# Shaping a nanobody against a Chitinophagaceae helix-turn-helix protein

The target is a helix-turn-helix protein from Chitinophagaceae: MAKSDKQPTVKQLSDSDIDQIFSRIGKILKEKRKQMDISLDDLAYESGVSRSTLTRMLDGEDVNVRNLLKVVYSLNLSIDQVISFKK

The starting nanobody, numbered sequentially along its chain: QVQLVESGGGLVQAGGSLRLACIASGRTSSVAIMAWFRQAPGKEREFVAAIKLRDDSTYYGESVKGRFTISRDNAKNTVYLQMNRLKPEDTAVYFCAAKLFNSNNLVDPKRYMFWGQGTQVTVSS

Co-folded model of the target and the binder:
């Protein structure tokens, strides 16, 4: 006699959820750079993050946390302005 | 676009005091750091003092530490440099500078994006 094993699944962040979070990070950083009227070269120089890594970050690609922190700091933002699990 | 205008320079005897002001106008809401630099004839611009506008933390060059005080108006558009116990070596054109980036490198003038025209300070012996 088989038992029903339907249980609520613990919800985890999906790959799609994570992709959306990085997309929002990129949009926020693009908006801030536009607001400040600064070039990618200026931001690379000030943050110490390569231009290629900045381009990937602003395009919403996965980058390491060290580079994200450097950019967020240079743009005078706090982490909670950039990363949010809520929509 | 940020515009900076300095005032308060002049001639003063050694041991005297002056207070410089820098008024910022334009798109000032994104300014992260304001600073004072000085340049004597034939010398490179030298860092004097800086203030981070987010938390009012202050930083000074070694040659002015203890004699100069950087501060700002609560309206956040004016930054001051109080200069006490002035020496002939303090004679220079004093420049207000601003940048939009938060940074721990406060002393490199190439990192500052906006500059005033400068105000002359002359300290006679």
């Amino acid at each position: 006699m088989a038992k029903s094993d339907k249980q609520p699944t613990v919800k985890q962040l999906s790959d799609s959820d994570i992709d959306q979070i990085f997309s929002r990070i990129g949009k926020i950083l693009k908006e801030k750079r536009k607001q400040m009227d600064i070039s990618l070269d200026d931001l690379a120089y000030e943050s110490g993050v390569s231009r290629s890594t900045l381009t990937r970050m602003l395009d919403g690609e996965d980058v390491n946390v060290r580079n994200l922190l450097k950019v967020v700091y240079s743009l005078n933002l706090s982490i909670d302005q950039v990363i949010s699990f809520k929509k | 676009q940020v515009q900076l205008v300095e005032s308060g320079g002049g001639l003063v005897q050694a041991g005297g005091s002056l207070r410089l002001a820098c008024i910022a106008s334009g798109r000032t809401s994104s300014v992260a750091i304001m600073a004072w630099f000085r340049q004597a004839p034939g010398k490179e611009r030298e860092f004097v003092a800086a203030i981070k506008l987010r938390d009012d933390s202050t930083y000074y060059g070694e040659s002015v530490k203890g004699r100069f005080t950087i501060s700002r108006d609560n309206a956040k558009n004016t930054v001051y440099l109080q200069m006490n116990r002035l020496k002939p070596e303090d004679t220079a054109v004093y420049f207000c500078a601003a940048k939009l980036f938060n940074s721990n490198n406060l002393v490199d003038p190439k990192r500052y994006m906006f500059w005033g025209q400068g105000t002359q300070v002359t300290v006679s012996s």

All structures and binding effects described here are computed predictions rather than measurements.

## The rim and the central patch

Does the R54→L variant hold onto the target as well as the starting design, our first reference? No, it is predicted to hold on less well. In the binder's CDR2, R54 only grazes the target's N76, L77, S78 and Q81, and with leucine no reliable pose emerges. This mostly polar edge may suit a hydrophobic side chain poorly.

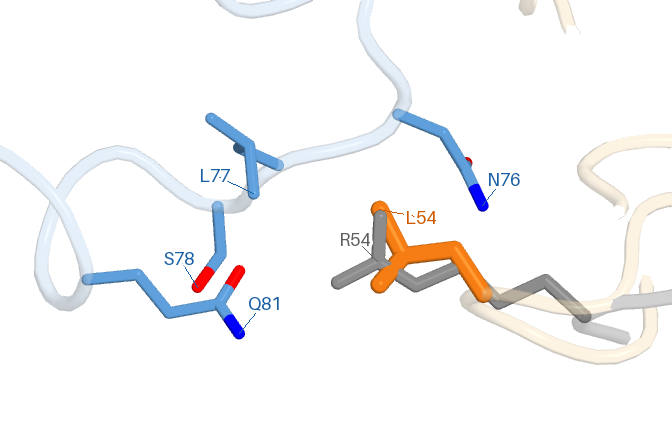
R54→L near target N76, L77, S78 and Q81, with the old side chain gray, the new one orange and target residues blue. The close-ups each come from a single predicted structure, whose polar contacts are dashed; the text follows the consensus of the predictions, so the two can differ.

Does S30→N + F101→R weaken or strengthen binding? It weakens predicted binding. S30 in CDR1 merely brushes the target's K32 and Q35, whereas F101 in CDR3 lies against its M36, I38, D42, L43, E46 and S74. The variant has no dependable pose. Burying a charge in that partly hydrophobic patch could be costly, but neither substitution is tested alone.

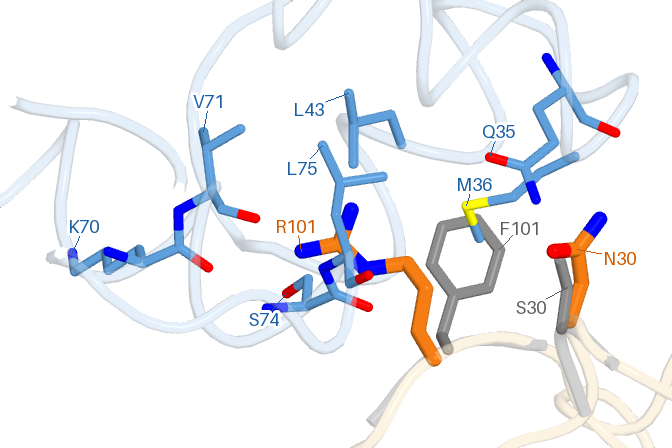
S30→N + F101→R laid onto the earlier pose, near target Q35, M36, L43 and S74.

Is the F101→I version a better binder than the reference? Yes, it is predicted to be better, and it becomes the reference. Isoleucine keeps the ring's contacts except for target M36. The binder's K99 gains a salt bridge and S103 a hydrogen bond, both with target E46, and its N102 backbone gains a bond to target S74, while A32 and N102 leave target N76. A smaller hydrophobic side chain may let CDR3 settle more snugly.

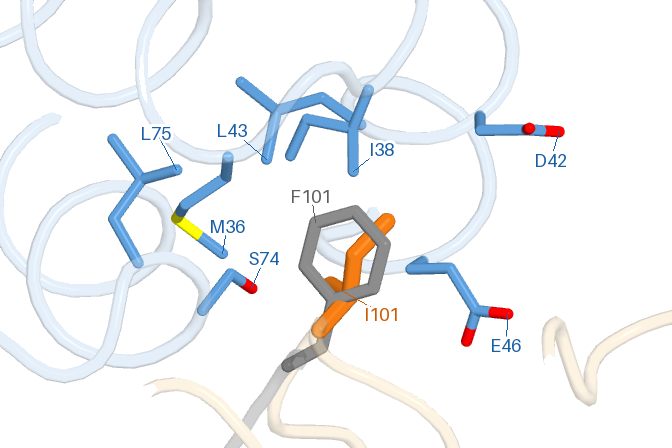
F101→I among target M36, I38, D42, L43, E46 and S74.

## CDR3 beside the target's E46

Is the S103→H + M113→Y variant a stronger binder? No, it is predicted to be far weaker. In CDR3, S103 nestles against target E46 and hydrogen-bonds to it, while M113 hardly reaches target I38. With both rings introduced, the pose is uncertain, and we cannot assign the loss to either.

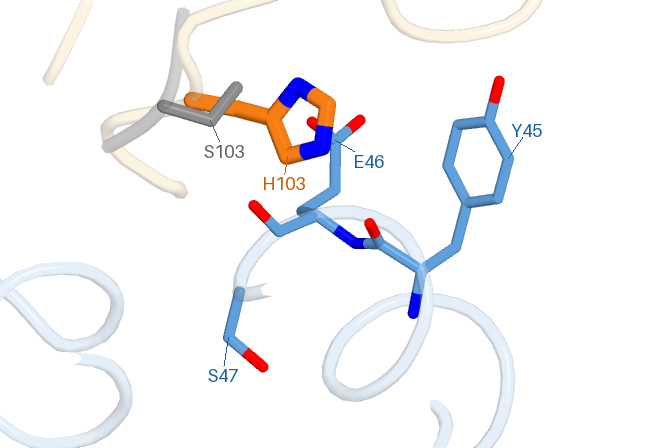
S103→H laid onto the earlier pose, near target Y45, E46 and S47.

Which way does affinity move with S103→I alone? Sharply downward, in the prediction, with no convincing pose. Isoleucine adds bulk and lacks a hydroxyl to offer the carboxylate of target E46, and either could matter.

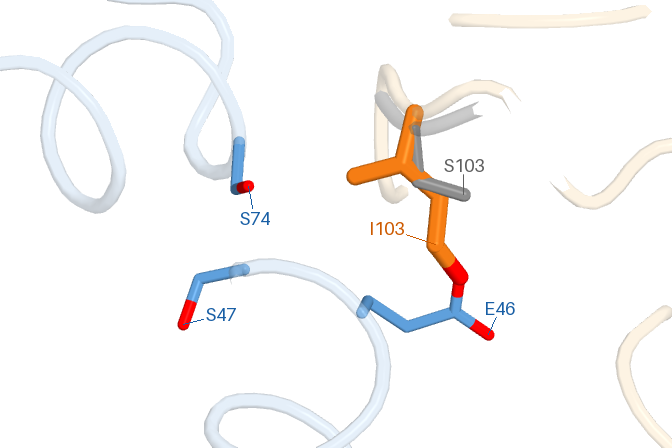
S103→I near target E46, S47 and S74.

Would S103→T be preferred over the reference? No, the reference is expected to bind much better. Threonine keeps serine's contacts with target E46 and adds a hydrogen bond to that residue's backbone. The binder's N102 trades one bond to target S74 for another to the backbone of target Y73. These contacts do not explain so large a loss, though the loop may have little tolerance for an extra methyl group.

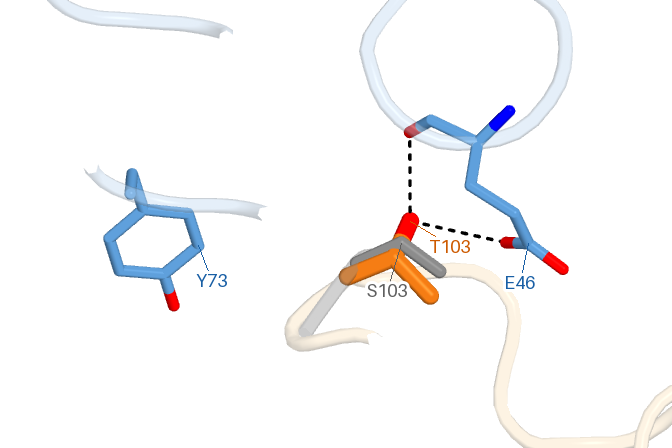
S103→T with target E46 and Y73.

## CDR1 and CDR2

Does A32→L hold onto the target as well as the reference? No, its modelled hold is far poorer. The binder's A32, in CDR1, has no consistent target contact in the reference, yet leucine leaves the pose unresolved. Lost contacts cannot account for this; perhaps the larger side chain crowds the neighboring loops or the target.

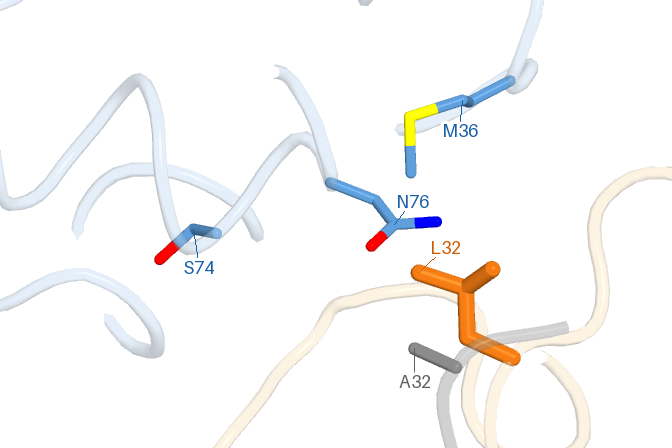
A32→L near target M36, S74 and N76.

Does S30→L weaken or strengthen binding? It greatly strengthens predicted binding, and this variant becomes the reference. Serine makes no lasting contact, whereas leucine reaches target Q35 and rests against it. Covering that helix surface with a nonpolar side chain plausibly supplies the gain. The binder's N102 loses the same bond to target S74 as with S103→T, so that bond seems dispensable.

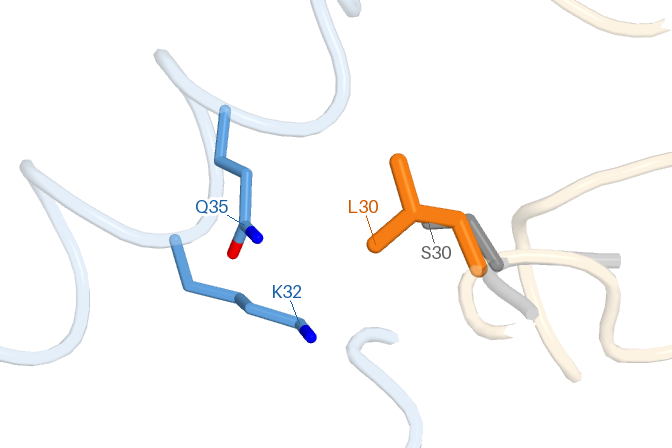
S30→L beside target K32 and Q35.

Does R54→S make a better binder than the reference? No, the two are predicted to be on par, so R54 stays. Arginine by now hydrogen-bonds to the backbone of target L77. Serine just skims target N76, while the binder's N102 regains its bond to target S74. A small polar residue appears acceptable here, although the earlier leucine trial had a different background.

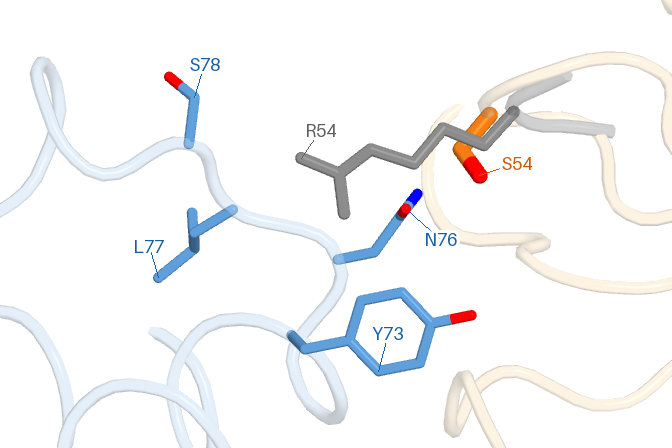
R54→S near target Y73, N76, L77 and S78.

Is the L30→R variant a stronger binder? No, it is computed to be much weaker. Arginine gives up leucine's packing on target Q35 to touch target M36 and hydrogen-bond to its backbone. The binder's L100 shifts from target M36 to I38, which binder M113 no longer contacts. New hydrogen bonds from binder R54 and N102 apparently cannot make up for the disturbed nonpolar packing.

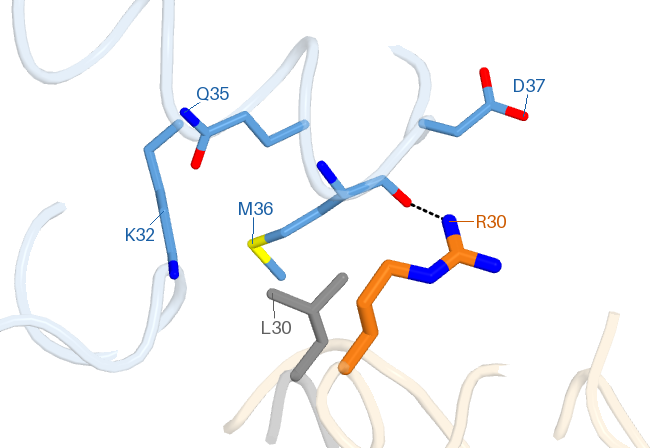
L30→R near target K32, Q35, M36 and D37.

## CDR3 across the target's helices

In which direction does N102→E move affinity? Steeply downward, by prediction. The binder's N102 lies against target Y73 and S74, with a hydrogen bond joining its backbone to that of S74. Glutamate yields no trustworthy pose, perhaps because it brings extra length and a negative charge to an already acidic site.

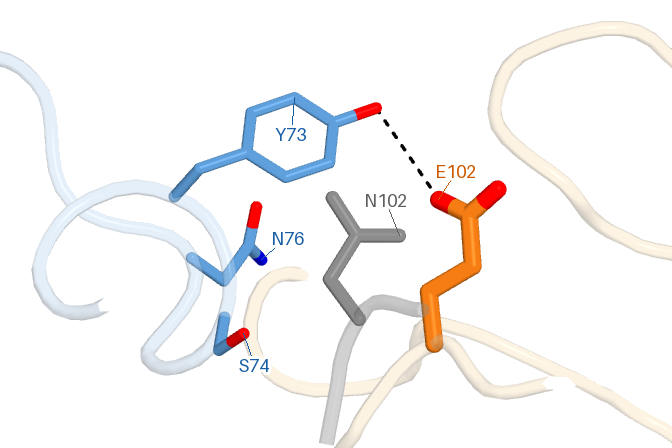
N102→E near target Y73, S74 and N76.

Would N102→P be preferred for engaging the target? No, the reference is predicted to bind far better, and the variant finds no settled pose. Proline restricts the backbone and has no amide hydrogen to donate, so it may disrupt the pairing with target S74.

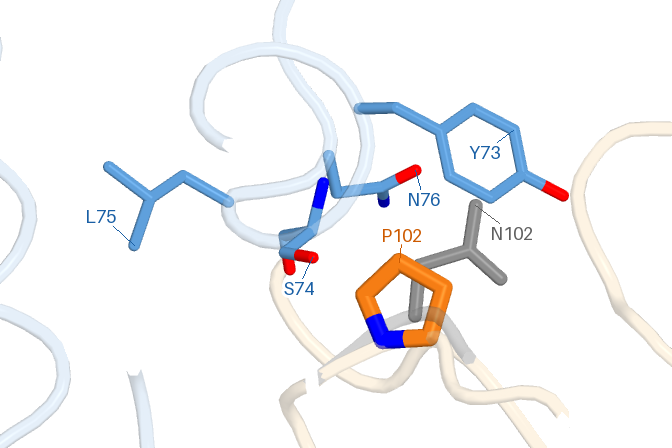
N102→P laid onto the earlier pose, near target Y73, S74, L75 and N76.

Does N102→Q hold on as well as the reference? No, its predicted hold is weaker, though less severely than with glutamate or proline. Glutamine preserves asparagine's packing and backbone pairing, and adds a hydrogen bond to target N76. The contacts leave the loss unexplained, but the shorter neutral amide may simply fit better.

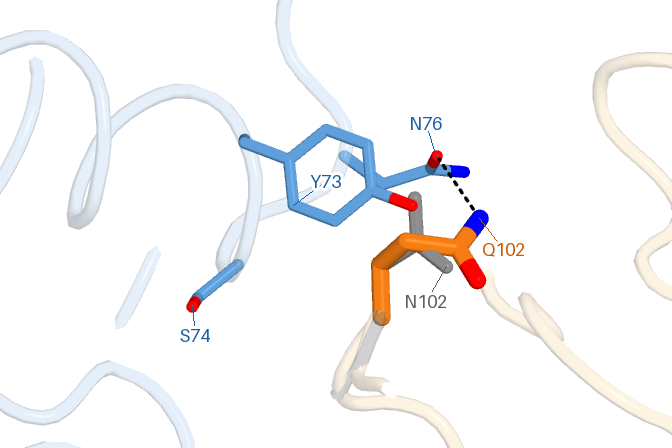
N102→Q with target Y73, S74 and N76.

Does R111→H weaken or strengthen binding? It weakens it, according to the model. R111 in CDR3 forms salt bridges with target D42 and E46 and leans on target Y45 and E46. Histidine, shorter and mostly uncharged, keeps the packing but loses the bridges, suggesting that charge pairing matters here.

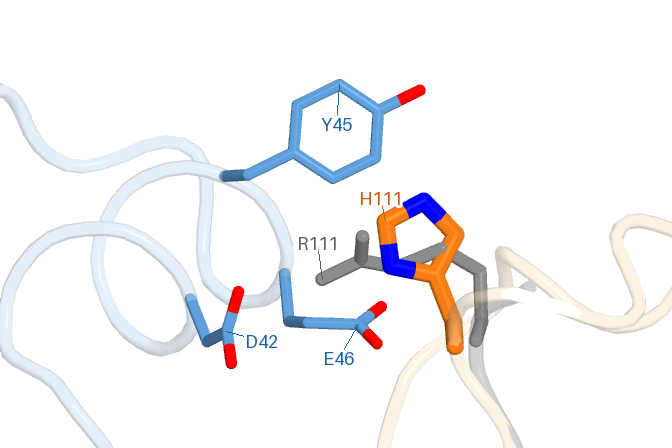
R111→H beside target D42, Y45 and E46.

Then is S103→K, which brings a positive charge, a better binder? No, it is predicted to be far poorer, with no credible pose. Lysine could in principle pair with target E46, serine's partner. But every larger residue tried at this position fares badly, which points to a shortage of room.

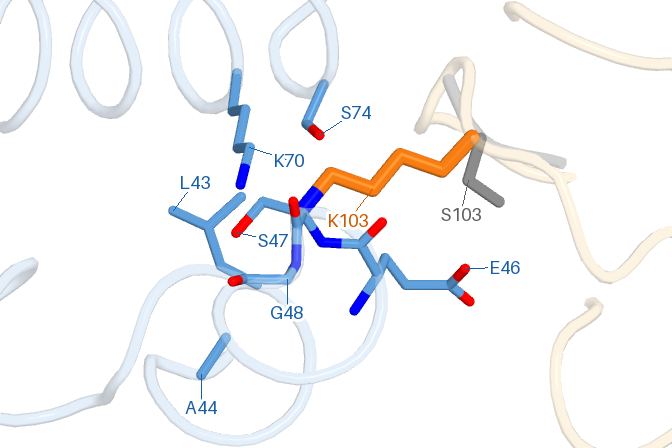
S103→K laid onto the earlier pose, near target L43, E46, S47, K70 and S74.

Is the N105→L + M113→K variant a stronger binder? Yes, it is predicted to be stronger, and both CDR3 substitutions enter the reference. L105 exchanges asparagine's hydrogen bond to target E46 for packing against target Y45 and E46. K113 leaves methionine's contact with target I38 to lie against target D37, forming a salt bridge and a hydrogen bond to its backbone. The binder's N102 also gains a bond to the backbone of target Y73. Leucine suits an aromatic neighbor and lysine an acidic one, but their contributions cannot be separated.

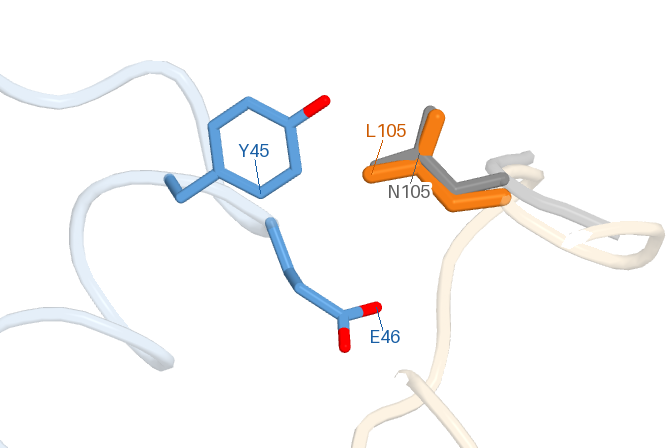
N105→L beside target Y45 and E46.

## Around the target's M36

Which way does affinity go with L100→N? Downward, in the prediction. L100 in CDR3 rests on target M36, whereas asparagine hydrogen-bonds to that residue's backbone. The binder's R27 gains a bond to the backbone of target Q35, and its R111 loses packing on target E46. Nonpolar contact with the methionine seems worth more than the added hydrogen bonds.

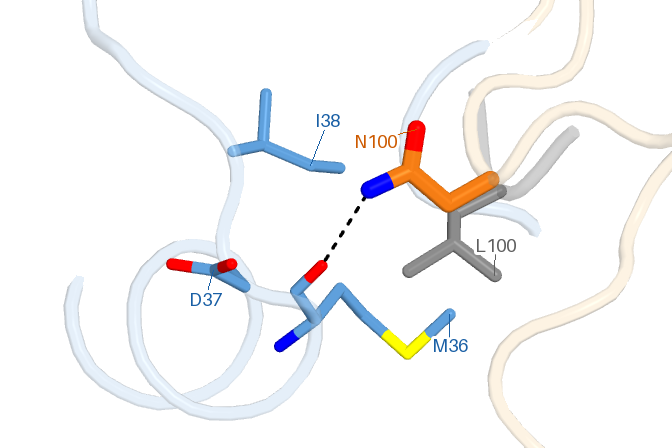
L100→N near target M36, D37 and I38.

Would L30→I be preferred over the reference? No, neither is expected to bind better, so L30 stays. Leucine now sits against target M36, and isoleucine touches both Q35 and M36. Either branched hydrophobic side chain appears to serve.

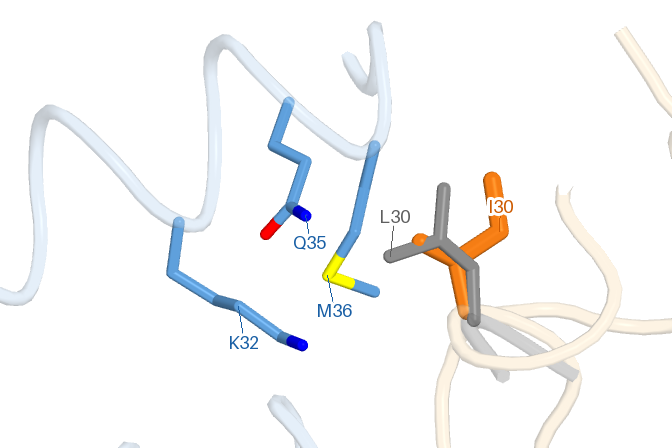
L30→I near target K32, Q35 and M36.

## What the target wants

The best design carries S30→L + F101→I + N105→L + M113→K. It is predicted to bind far better than the start, with a confidently modelled interface.

Its sequence is: QVQLVESGGGLVQAGGSLRLACIASGRTSLVAIMAWFRQAPGKEREFVAAIKLRDDSTYYGESVKGRFTISRDNAKNTVYLQMNRLKPEDTAVYFCAAKLINSNLLVDPKRYKFWGQGTQVTVSS

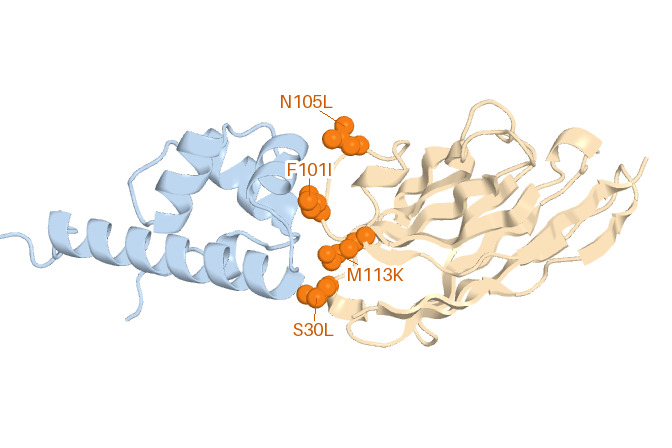
The final complex, with the target pale blue, the binder pale orange and side chains that differ from the start as orange spheres.

The predictions favor aliphatic side chains over the target's Q35, M36 and I38: leucine or isoleucine at binder position 30, leucine at 100 and isoleucine at 101. They favor positive charges facing the acidic residues, with binder R111 bridging to target D42 and E46, and binder K99, never varied, also pairing with E46. Binder L105 on target Y45 and K113 on target D37 are supported only as a pair.

Close to the target's E46, Y73 and S74, the predictions favor keeping the binder's short, polar N102 and S103, where even conservative replacements cost predicted affinity. Binder position 32 is best left small, and 54 accepts arginine or serine. Avoid bulk at 32, 102 and 103, proline at 102 and leucine at 54, and avoid trading nonpolar packing at 30 or 100 for extra hydrogen bonds.